# Fitting a minibinder to an NlpC/P60 domain

The target is an NlpC/P60 domain-containing protein from Rhodobacterales.

Target sequence: MSWANAYVGLPAGADAAGLPCWHLVRRVYREVLGIELPHYAGGQVCELERAELDRLITDAAASDWVESPQPAAFDVLLFRRARYRCHVGVAVDTRRMLHMPETGACIVDITQPRWAPRFLGAWTYRRAT

The binding site spans strands, loops and helix ends, taking in the target's stretch from Val66 to Phe74, its Thr124 to Arg126, and the region around its Leu33. A 79-residue minibinder faces this surface with its second and third helices.

Starting binder: GFLAILRAVERKLEENGGKMTEREKRILIRDAQDALTELLVRLLDSDALSKEEKKEIAREYLEVSARVSELWRKYRKAQ

Here is the predicted structure of the unmutated complex.
Amino acid sequence: MSWANAYVGLPAGADAAGLPCWHLVRRVYREVLGIELPHYAGGQVCELERAELDRLITDAAASDWVESPQPAAFDVLLFRRARYRCHVGVAVDTRRMLHMPETGACIVDITQPRWAPRFLGAWTYRRAT
Amino acid sequence: GFLAILRAVERKLEENGGKMTEREKRILIRDAQDALTELLVRLLDSDALSKEEKKEIAREYLEVSARVSELWRKYRKAQ
């Protein structure tokens, strides 16, 4: 059983407060790993402008994240959503991502044409306990 | 466990790294990531482990996975 299946169908804008793309990632890390990830820019990473996100990635890669050669389970995966917006999800394995679009949490194949050209990188969390 | 997979990769690179192509090194590291993932899935699917034990296992996995990613960066830059 994949841990990710428990999240499929979670509504993005439900009464329990929406789960934008970064908030879903934070929820997964807390509930599955017991790790509290930082709250960036009001928890709205998926709405950050590209330049601000690039700066955050650069700073985080120096301390909390290491770039991965390919997606590995629990890596944060970064995608370009629009000219000035980005989107994140959490890797299930080398091909699949759990993420929170407006239609609710789902698992997608990131190697497909809808996703692959937008892929910006995979980042493995490395904070010492 | 997870650490044994990492140590096997480290040993192979130490003993054979000078004779391995870039592609061979990348395949070795990718295979290690696949092995870590397979072991993690098997342990998380266990009915014999508590939620807290599964969290500890997932954290151990993540620590080793990060070291494998660091190893890839080291050997990518070396050649």

All structures and effects here come from computation, with no experimental measurement. Each round mutates the parent, meaning the best design so far, and is judged against it.

## The salt bridge at binder position 70

Q: How does binding shift, if at all, with E70D in round 1?

A: Predicted binding hardly shifts. Binder Glu70, on helix 3, rests against target Val66 and forms a salt bridge with target Arg126. The shorter aspartate keeps the bridge but lets go of Val66, while binder Arg59 loses touch with target Ile35. Neither loss seems costly.

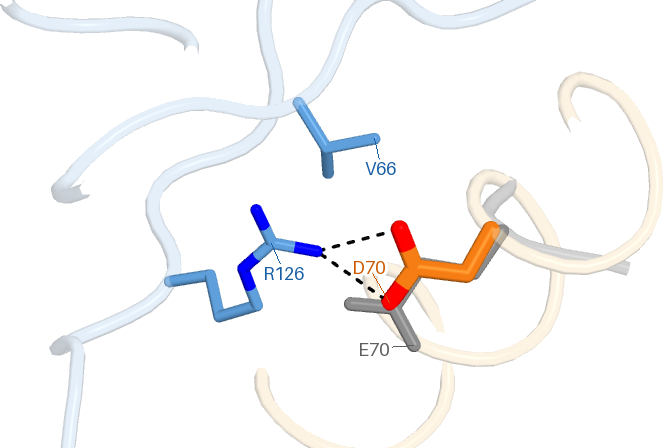
E70D near target Val66 and Arg126, with the old side chain gray, the new one orange and target residues blue. Dashes in these pictures mark polar contacts in a single prediction; some don't hold up in repeat predictions, and the text doesn't count them.

Q: Does binding survive E70Y intact in round 2?

A: Yes, essentially intact in the model. Tyrosine gives up the negative charge and only grazes target Val66 and Arg126, which suggests this parent can manage without the salt bridge.

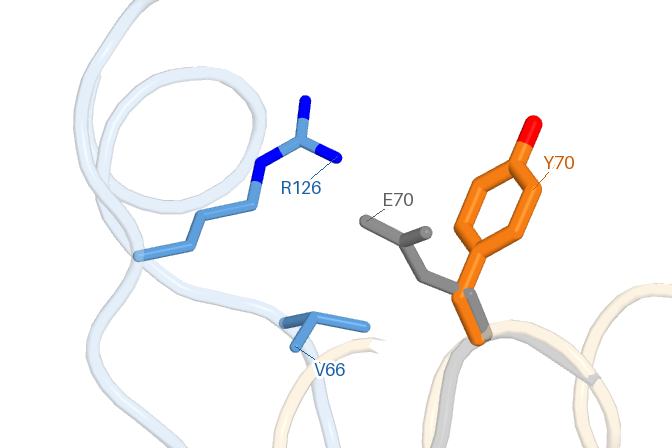
E70Y beside target Val66 and Arg126.

Q: How does E70N change binding in round 3?

A: It leaves predicted binding about as is. Asparagine is a neutral counterpart of aspartate and merely brushes the same target residues. With no variant pulling ahead, the starting design remains the parent.

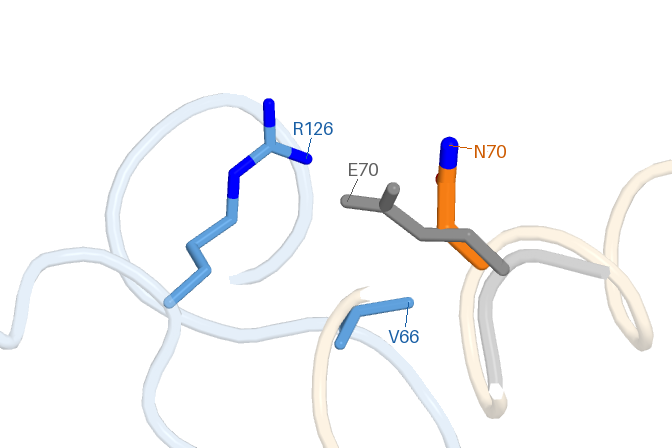
E70N with target Val66 and Arg126.

## Across the face of helices 2 and 3

Q: Which way, if any, does L62F move binding in round 4?

A: Sharply downward, by prediction. Binder Leu62, on helix 3, makes a hydrophobic contact with target Tyr125. With phenylalanine, the model cannot place the binder reliably. The spot may suit a branched aliphatic side chain while lacking room for a rigid ring.

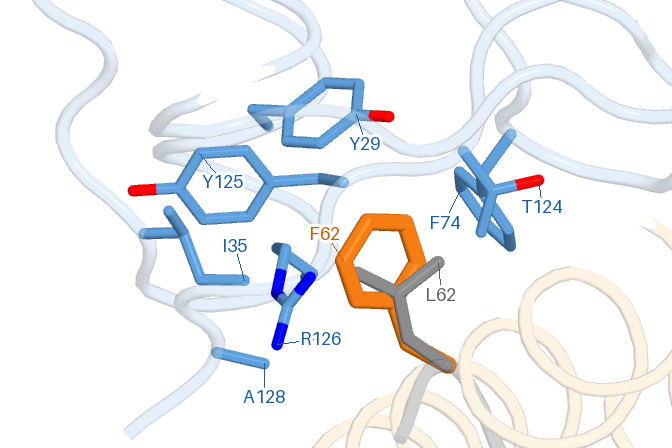
L62F among target residues including Ile35, Phe74 and Tyr125.

Q: Does binding hold up under D45Y and S69R together in round 5?

A: No, it is predicted to weaken greatly. Binder Asp45, on helix 2, touches target Met1 and hydrogen-bonds to its backbone. Binder Ser69, on helix 3, nestles against target Val66 and Ser68 and hydrogen-bonds to target Thr124. Both replacements are much bulkier, and no dependable binding mode emerges. Either could be responsible.

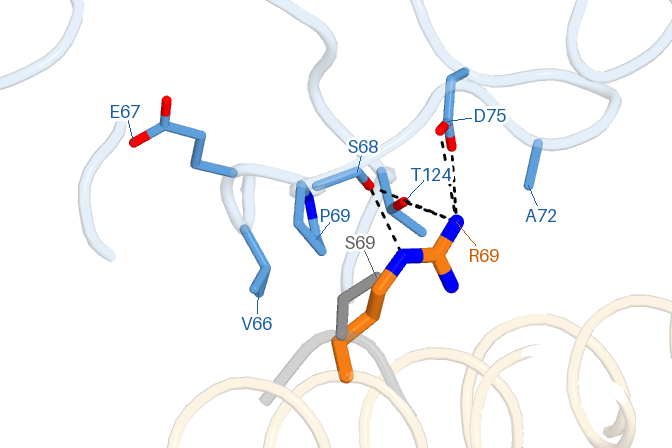
S69R with target Val66, Ser68 and Thr124 among its neighbors.

Q: What does Y61A do to binding in round 6?

A: It leaves computed binding much the same. Binder Tyr61, on helix 3, lies against target Ala73 and Phe74 and hydrogen-bonds to the Ala73 backbone. Alanine keeps no consistent contact, so a well-connected residue can apparently be dispensable. With nothing gained, tyrosine stays.

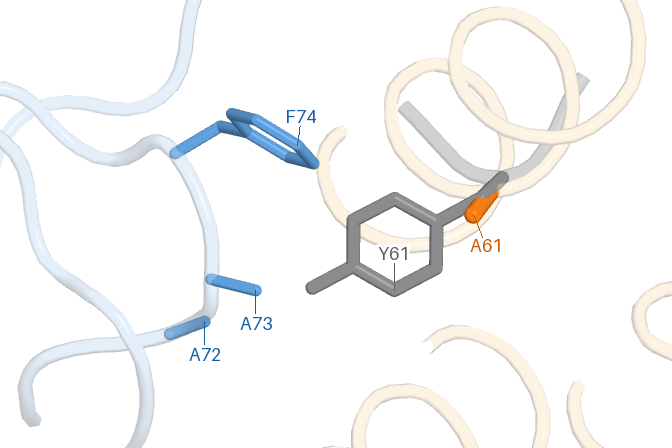
Y61A opposite target Ala72, Ala73 and Phe74.

Q: Does R30Y shift binding in round 7?

A: It shifts predicted binding far downward. Binder Arg30, on helix 2, leans on target Gln70, and with tyrosine the binder's placement becomes uncertain. A long, flexible side chain may follow this polar loop more easily than a stiff ring can.

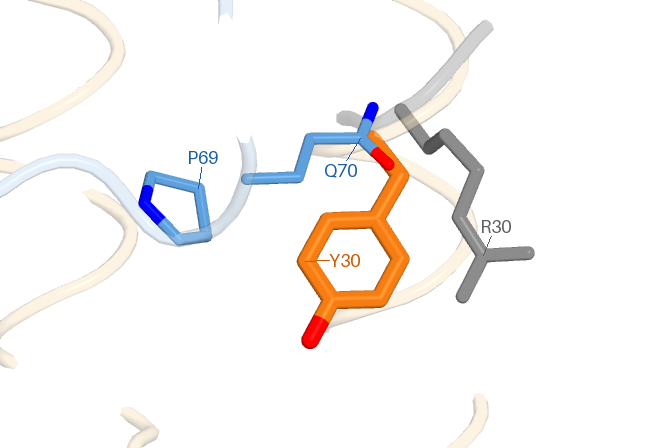
R30Y next to target Pro69 and Gln70.

## Helix 3 and the target's strands

Q: Does binding survive R73Q intact in round 8?

A: Yes, and the prediction improves greatly. Binder Arg73 rests on target Val66, whereas glutamine hydrogen-bonds to the backbone of target Glu67. Its neutral amide can both donate and accept hydrogen bonds, a good match for exposed strand backbone and a plausible source of the gain. Binder Arg59 loses contact with target Ile35, but this design becomes the parent.

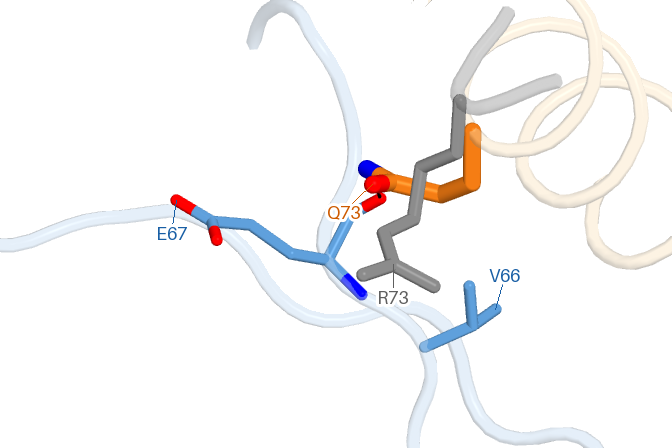
R73Q alongside target Val66 and Glu67.

Q: Briefly, how does S65W change binding in round 9?

A: It severely erodes modelled binding. Binder Ser65 makes only glancing contact with target Ala72 and Thr124, and tryptophan leaves no credible docked arrangement. The gap is probably too narrow for so large a side chain.

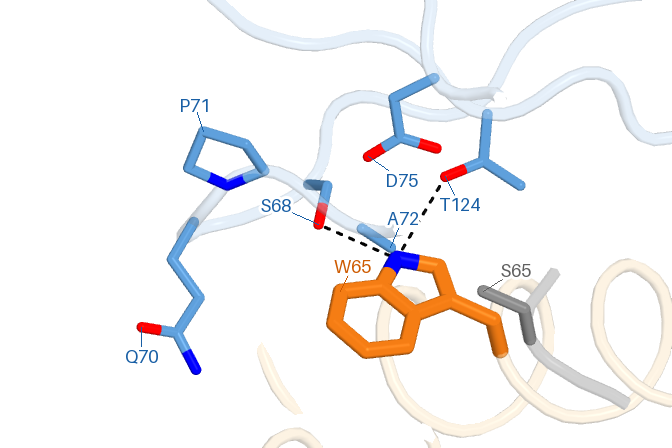
S65W amid target residues including Ala72, Asp75 and Thr124.

Q: How does binding respond, if at all, to E70F in round 10?

A: It drops steeply in the prediction. Phenylalanine forfeits the salt bridge to target Arg126 and only skims that residue and target Val66. Tyrosine and asparagine did likewise without penalty, so the contacts don't explain the drop. Phenylalanine's lack of a polar group might matter, as might the parent now carrying Gln73.

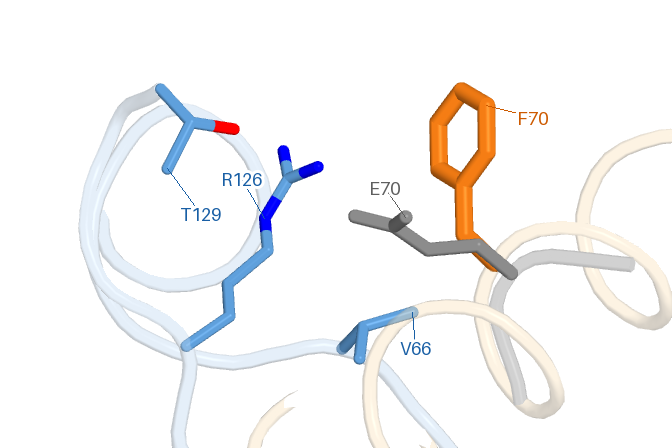
E70F near target Val66, Arg126 and Thr129.

## The binder's helices and the target's loops

Q: Does binding come through D31G intact in round 11?

A: No, the model has it weakening greatly. Binder Asp31 has no lasting contact with the target, yet with glycine the complex cannot be modelled with confidence. Glycine favors flexibility over helix formation, so it may unsettle helix 2.

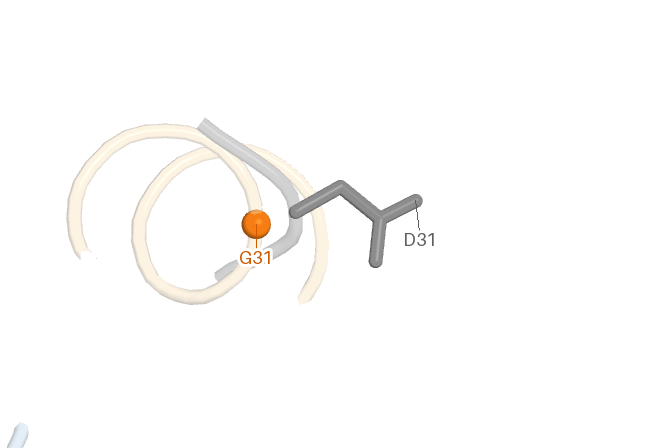
D31G, with no target residue close enough to draw.

Q: What is the effect of K55P in round 12?

A: It heavily erodes predicted binding. Binder Lys55, on helix 3, lies against target Leu33, while proline just grazes target Val32. Binder Trp72 picks up a contact with target Ser68, to little avail. Proline lacks both lysine's reach and a backbone NH, and may distort the helix.

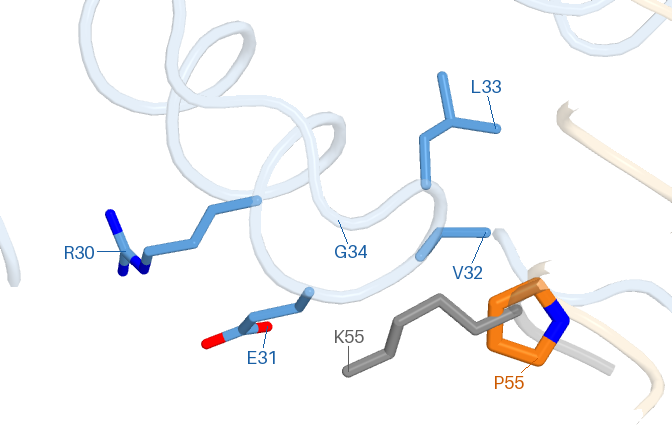
K55P facing target Val32, Leu33 and Gly34.

Q: Where does binding go with A66T in round 13?

A: Far downward, according to the model. Binder Ala66, on helix 3, sits against target Arg126. Threonine keeps that contact and adds a hydrogen bond to the backbone of target Tyr125, so the contacts alone don't account for the loss. Its branching close to the backbone may strain the helix or crowd a close fit.

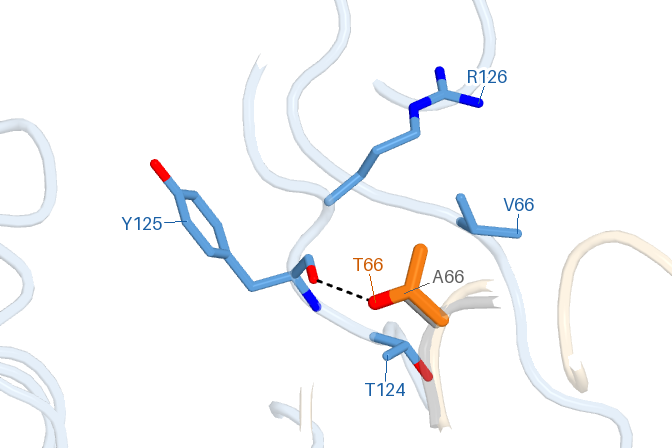
A66T by target Thr124, Tyr125 and Arg126.

Q: Does binding withstand D34S plus S69Q in round 14?

A: No, predicted binding is much weaker. Binder Asp34, on helix 2, lightly touches target Gln70 and Thr94, and serine loses that contact. Binder Gln69 still meets target Ser68 but gives up target Val66 and the hydrogen bond to target Thr124.

Binder Ile29 and Arg30 also part from target Pro69 and Gln70, and binder Gln33 loses its hydrogen bond to target Ser68. Helix 2 seems to loosen, though neither mutation can be singled out.

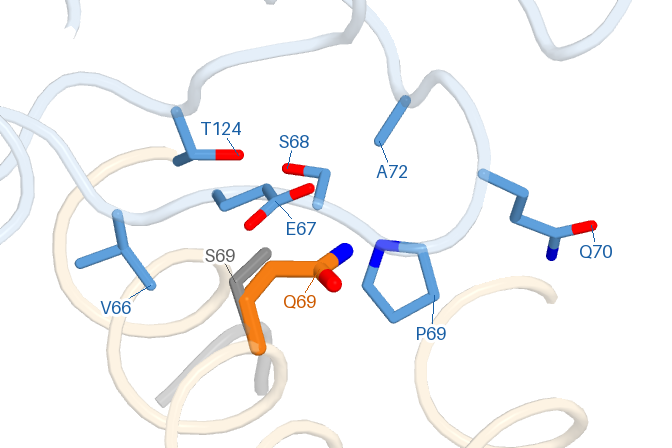
S69Q with target residues including Val66, Ser68 and Thr124.

## The surface from target Ser68 to Phe74

Q: In short, how do L40V and V41L together change binding in round 15?

A: They boost predicted binding. On helix 2, binder Leu40 contacts target Phe74, whereas the smaller valine only brushes target Ala73. Binder Val41 contacts target Met1, whereas leucine lightly touches target Trp3, Val92 and Asp93.

The new contacts of substance are nearby: binder Thr37 settles against target Ala73 and hydrogen-bonds to its backbone, and binder Leu44 meets target Phe74. The pair may let the helix seat more closely. The credit belongs to the pair, and both mutations enter the parent.

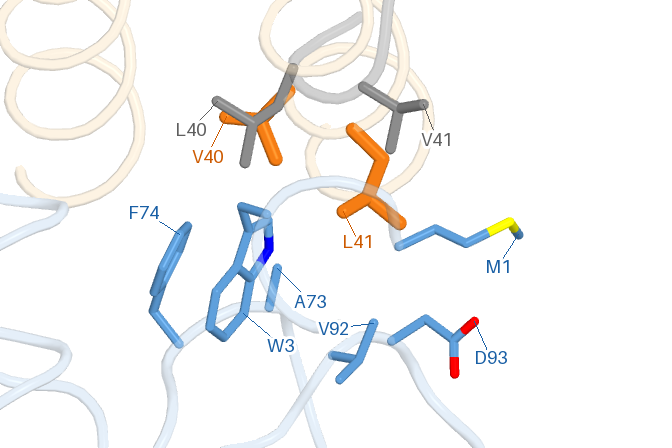
L40V and V41L with target Met1, Trp3, Ala73, Phe74, Val92 and Asp93.

Q: Is there any shift in binding with S65L in round 16?

A: Computed binding shifts far downward. Leucine replaces the serine that skims target Ala72 and Thr124, and the model finds no trustworthy placement for the binder. Together with the tryptophan result, this suggests little spare room at binder position 65.

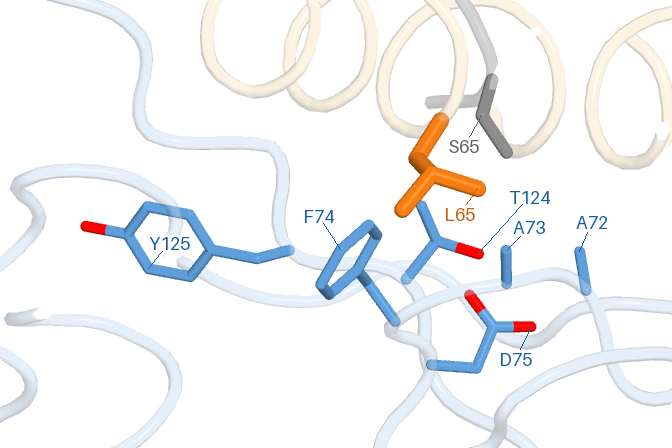
S65L laid onto the earlier design's pose, near target Ala72, Asp75 and Thr124.

Q: Does binding stay intact with R26L and S69I in round 17?

A: No, it is expected to weaken greatly. Binder Arg26, on helix 2, hydrogen-bonds to the backbone of target Pro69, which leucine's side chain cannot do. Binder Ile69 touches target Val66, Ser68 and Thr124 but lacks serine's hydrogen bond to Thr124.

Binder Gln33 gains contact with target Ala72 while losing its bond to target Ser68. Binder Ile29 leaves target Pro69, and the backbone of binder Arg30 loses its bond to target Gln70. Greasy contact seems a poor substitute for this polar network, but the mutations' separate effects are unknown.

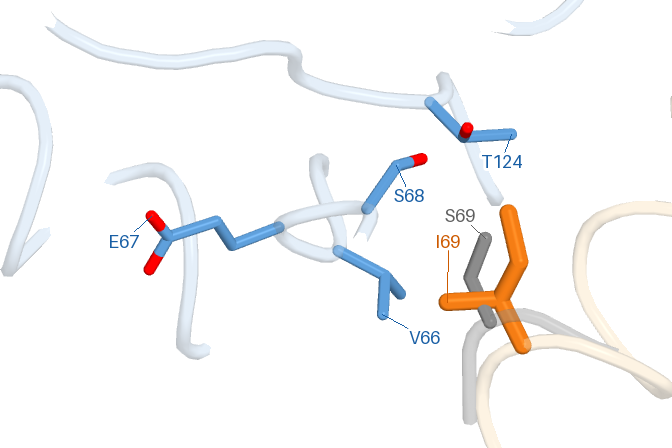
S69I against target Val66, Glu67, Ser68 and Thr124.

Q: Simply put, how does V40F change binding in round 18?

A: It deeply erodes predicted binding. Binder Val40 only brushes target Ala73, while phenylalanine reaches target Phe74. Binder Ala58 gains contact with target Leu33, but binder Arg59 loses both its contact and its hydrogen bond there, and binder Ile29 slips off target Pro69. The ring may nudge the helices out of position.

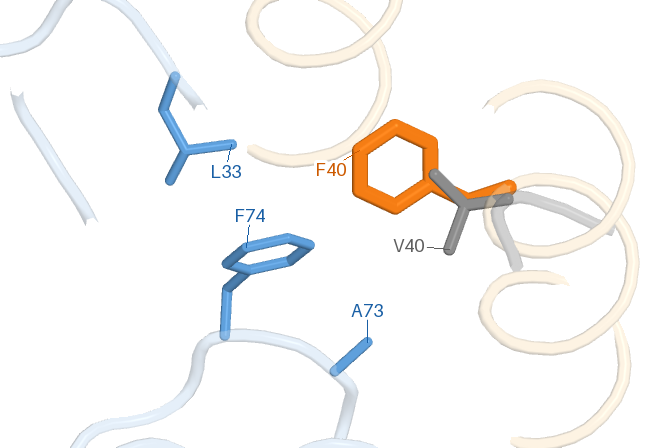
V40F with target Leu33, Ala73 and Phe74.

## The whole interface

The best design overall comes from round 15 and carries L40V, V41L and R73Q. It is predicted to bind far better than the starting design, with a confidently modelled interface.

Final binder: GFLAILRAVERKLEENGGKMTEREKRILIRDAQDALTELVLRLLDSDALSKEEKKEIAREYLEVSARVSELWQKYRKAQ

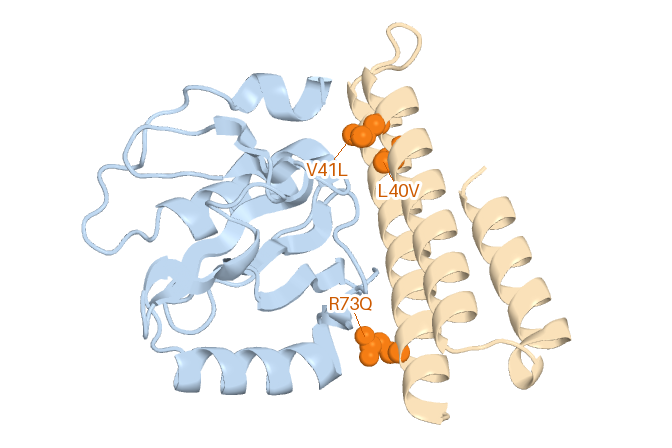
The final complex, with the target pale blue, the binder pale orange and the side chains that differ from the start as orange spheres.

On helix 3, the predictions favor glutamine at binder position 73 to hydrogen-bond with the target's Glu67 backbone, a leucine-sized residue at 62 against target Tyr125, and small side chains at 65 and 66. Binder Ser69 looks worth keeping for its bond to target Thr124, although it was only ever changed alongside another residue. Binder Lys55 and Arg59 hold the edge at target Leu33. Binder Tyr61 appears optional, and position 70 accepted several side chains with polar groups, at least in the starting design.

On helix 2, they favor binder Arg26, Ile29, Arg30, Gln33 and Asp34 as a mostly polar grip on target Ser68 to Gln70. They also favor the binder's Val40 and Leu41 pair, with its Thr37 and Leu44 meeting target Ala73 and Phe74.

The predictions argue against aromatic rings at binder positions 30, 40 and 62, phenylalanine at 70, added bulk at 65 or 66, and helix breakers such as glycine at 31 or proline at 55.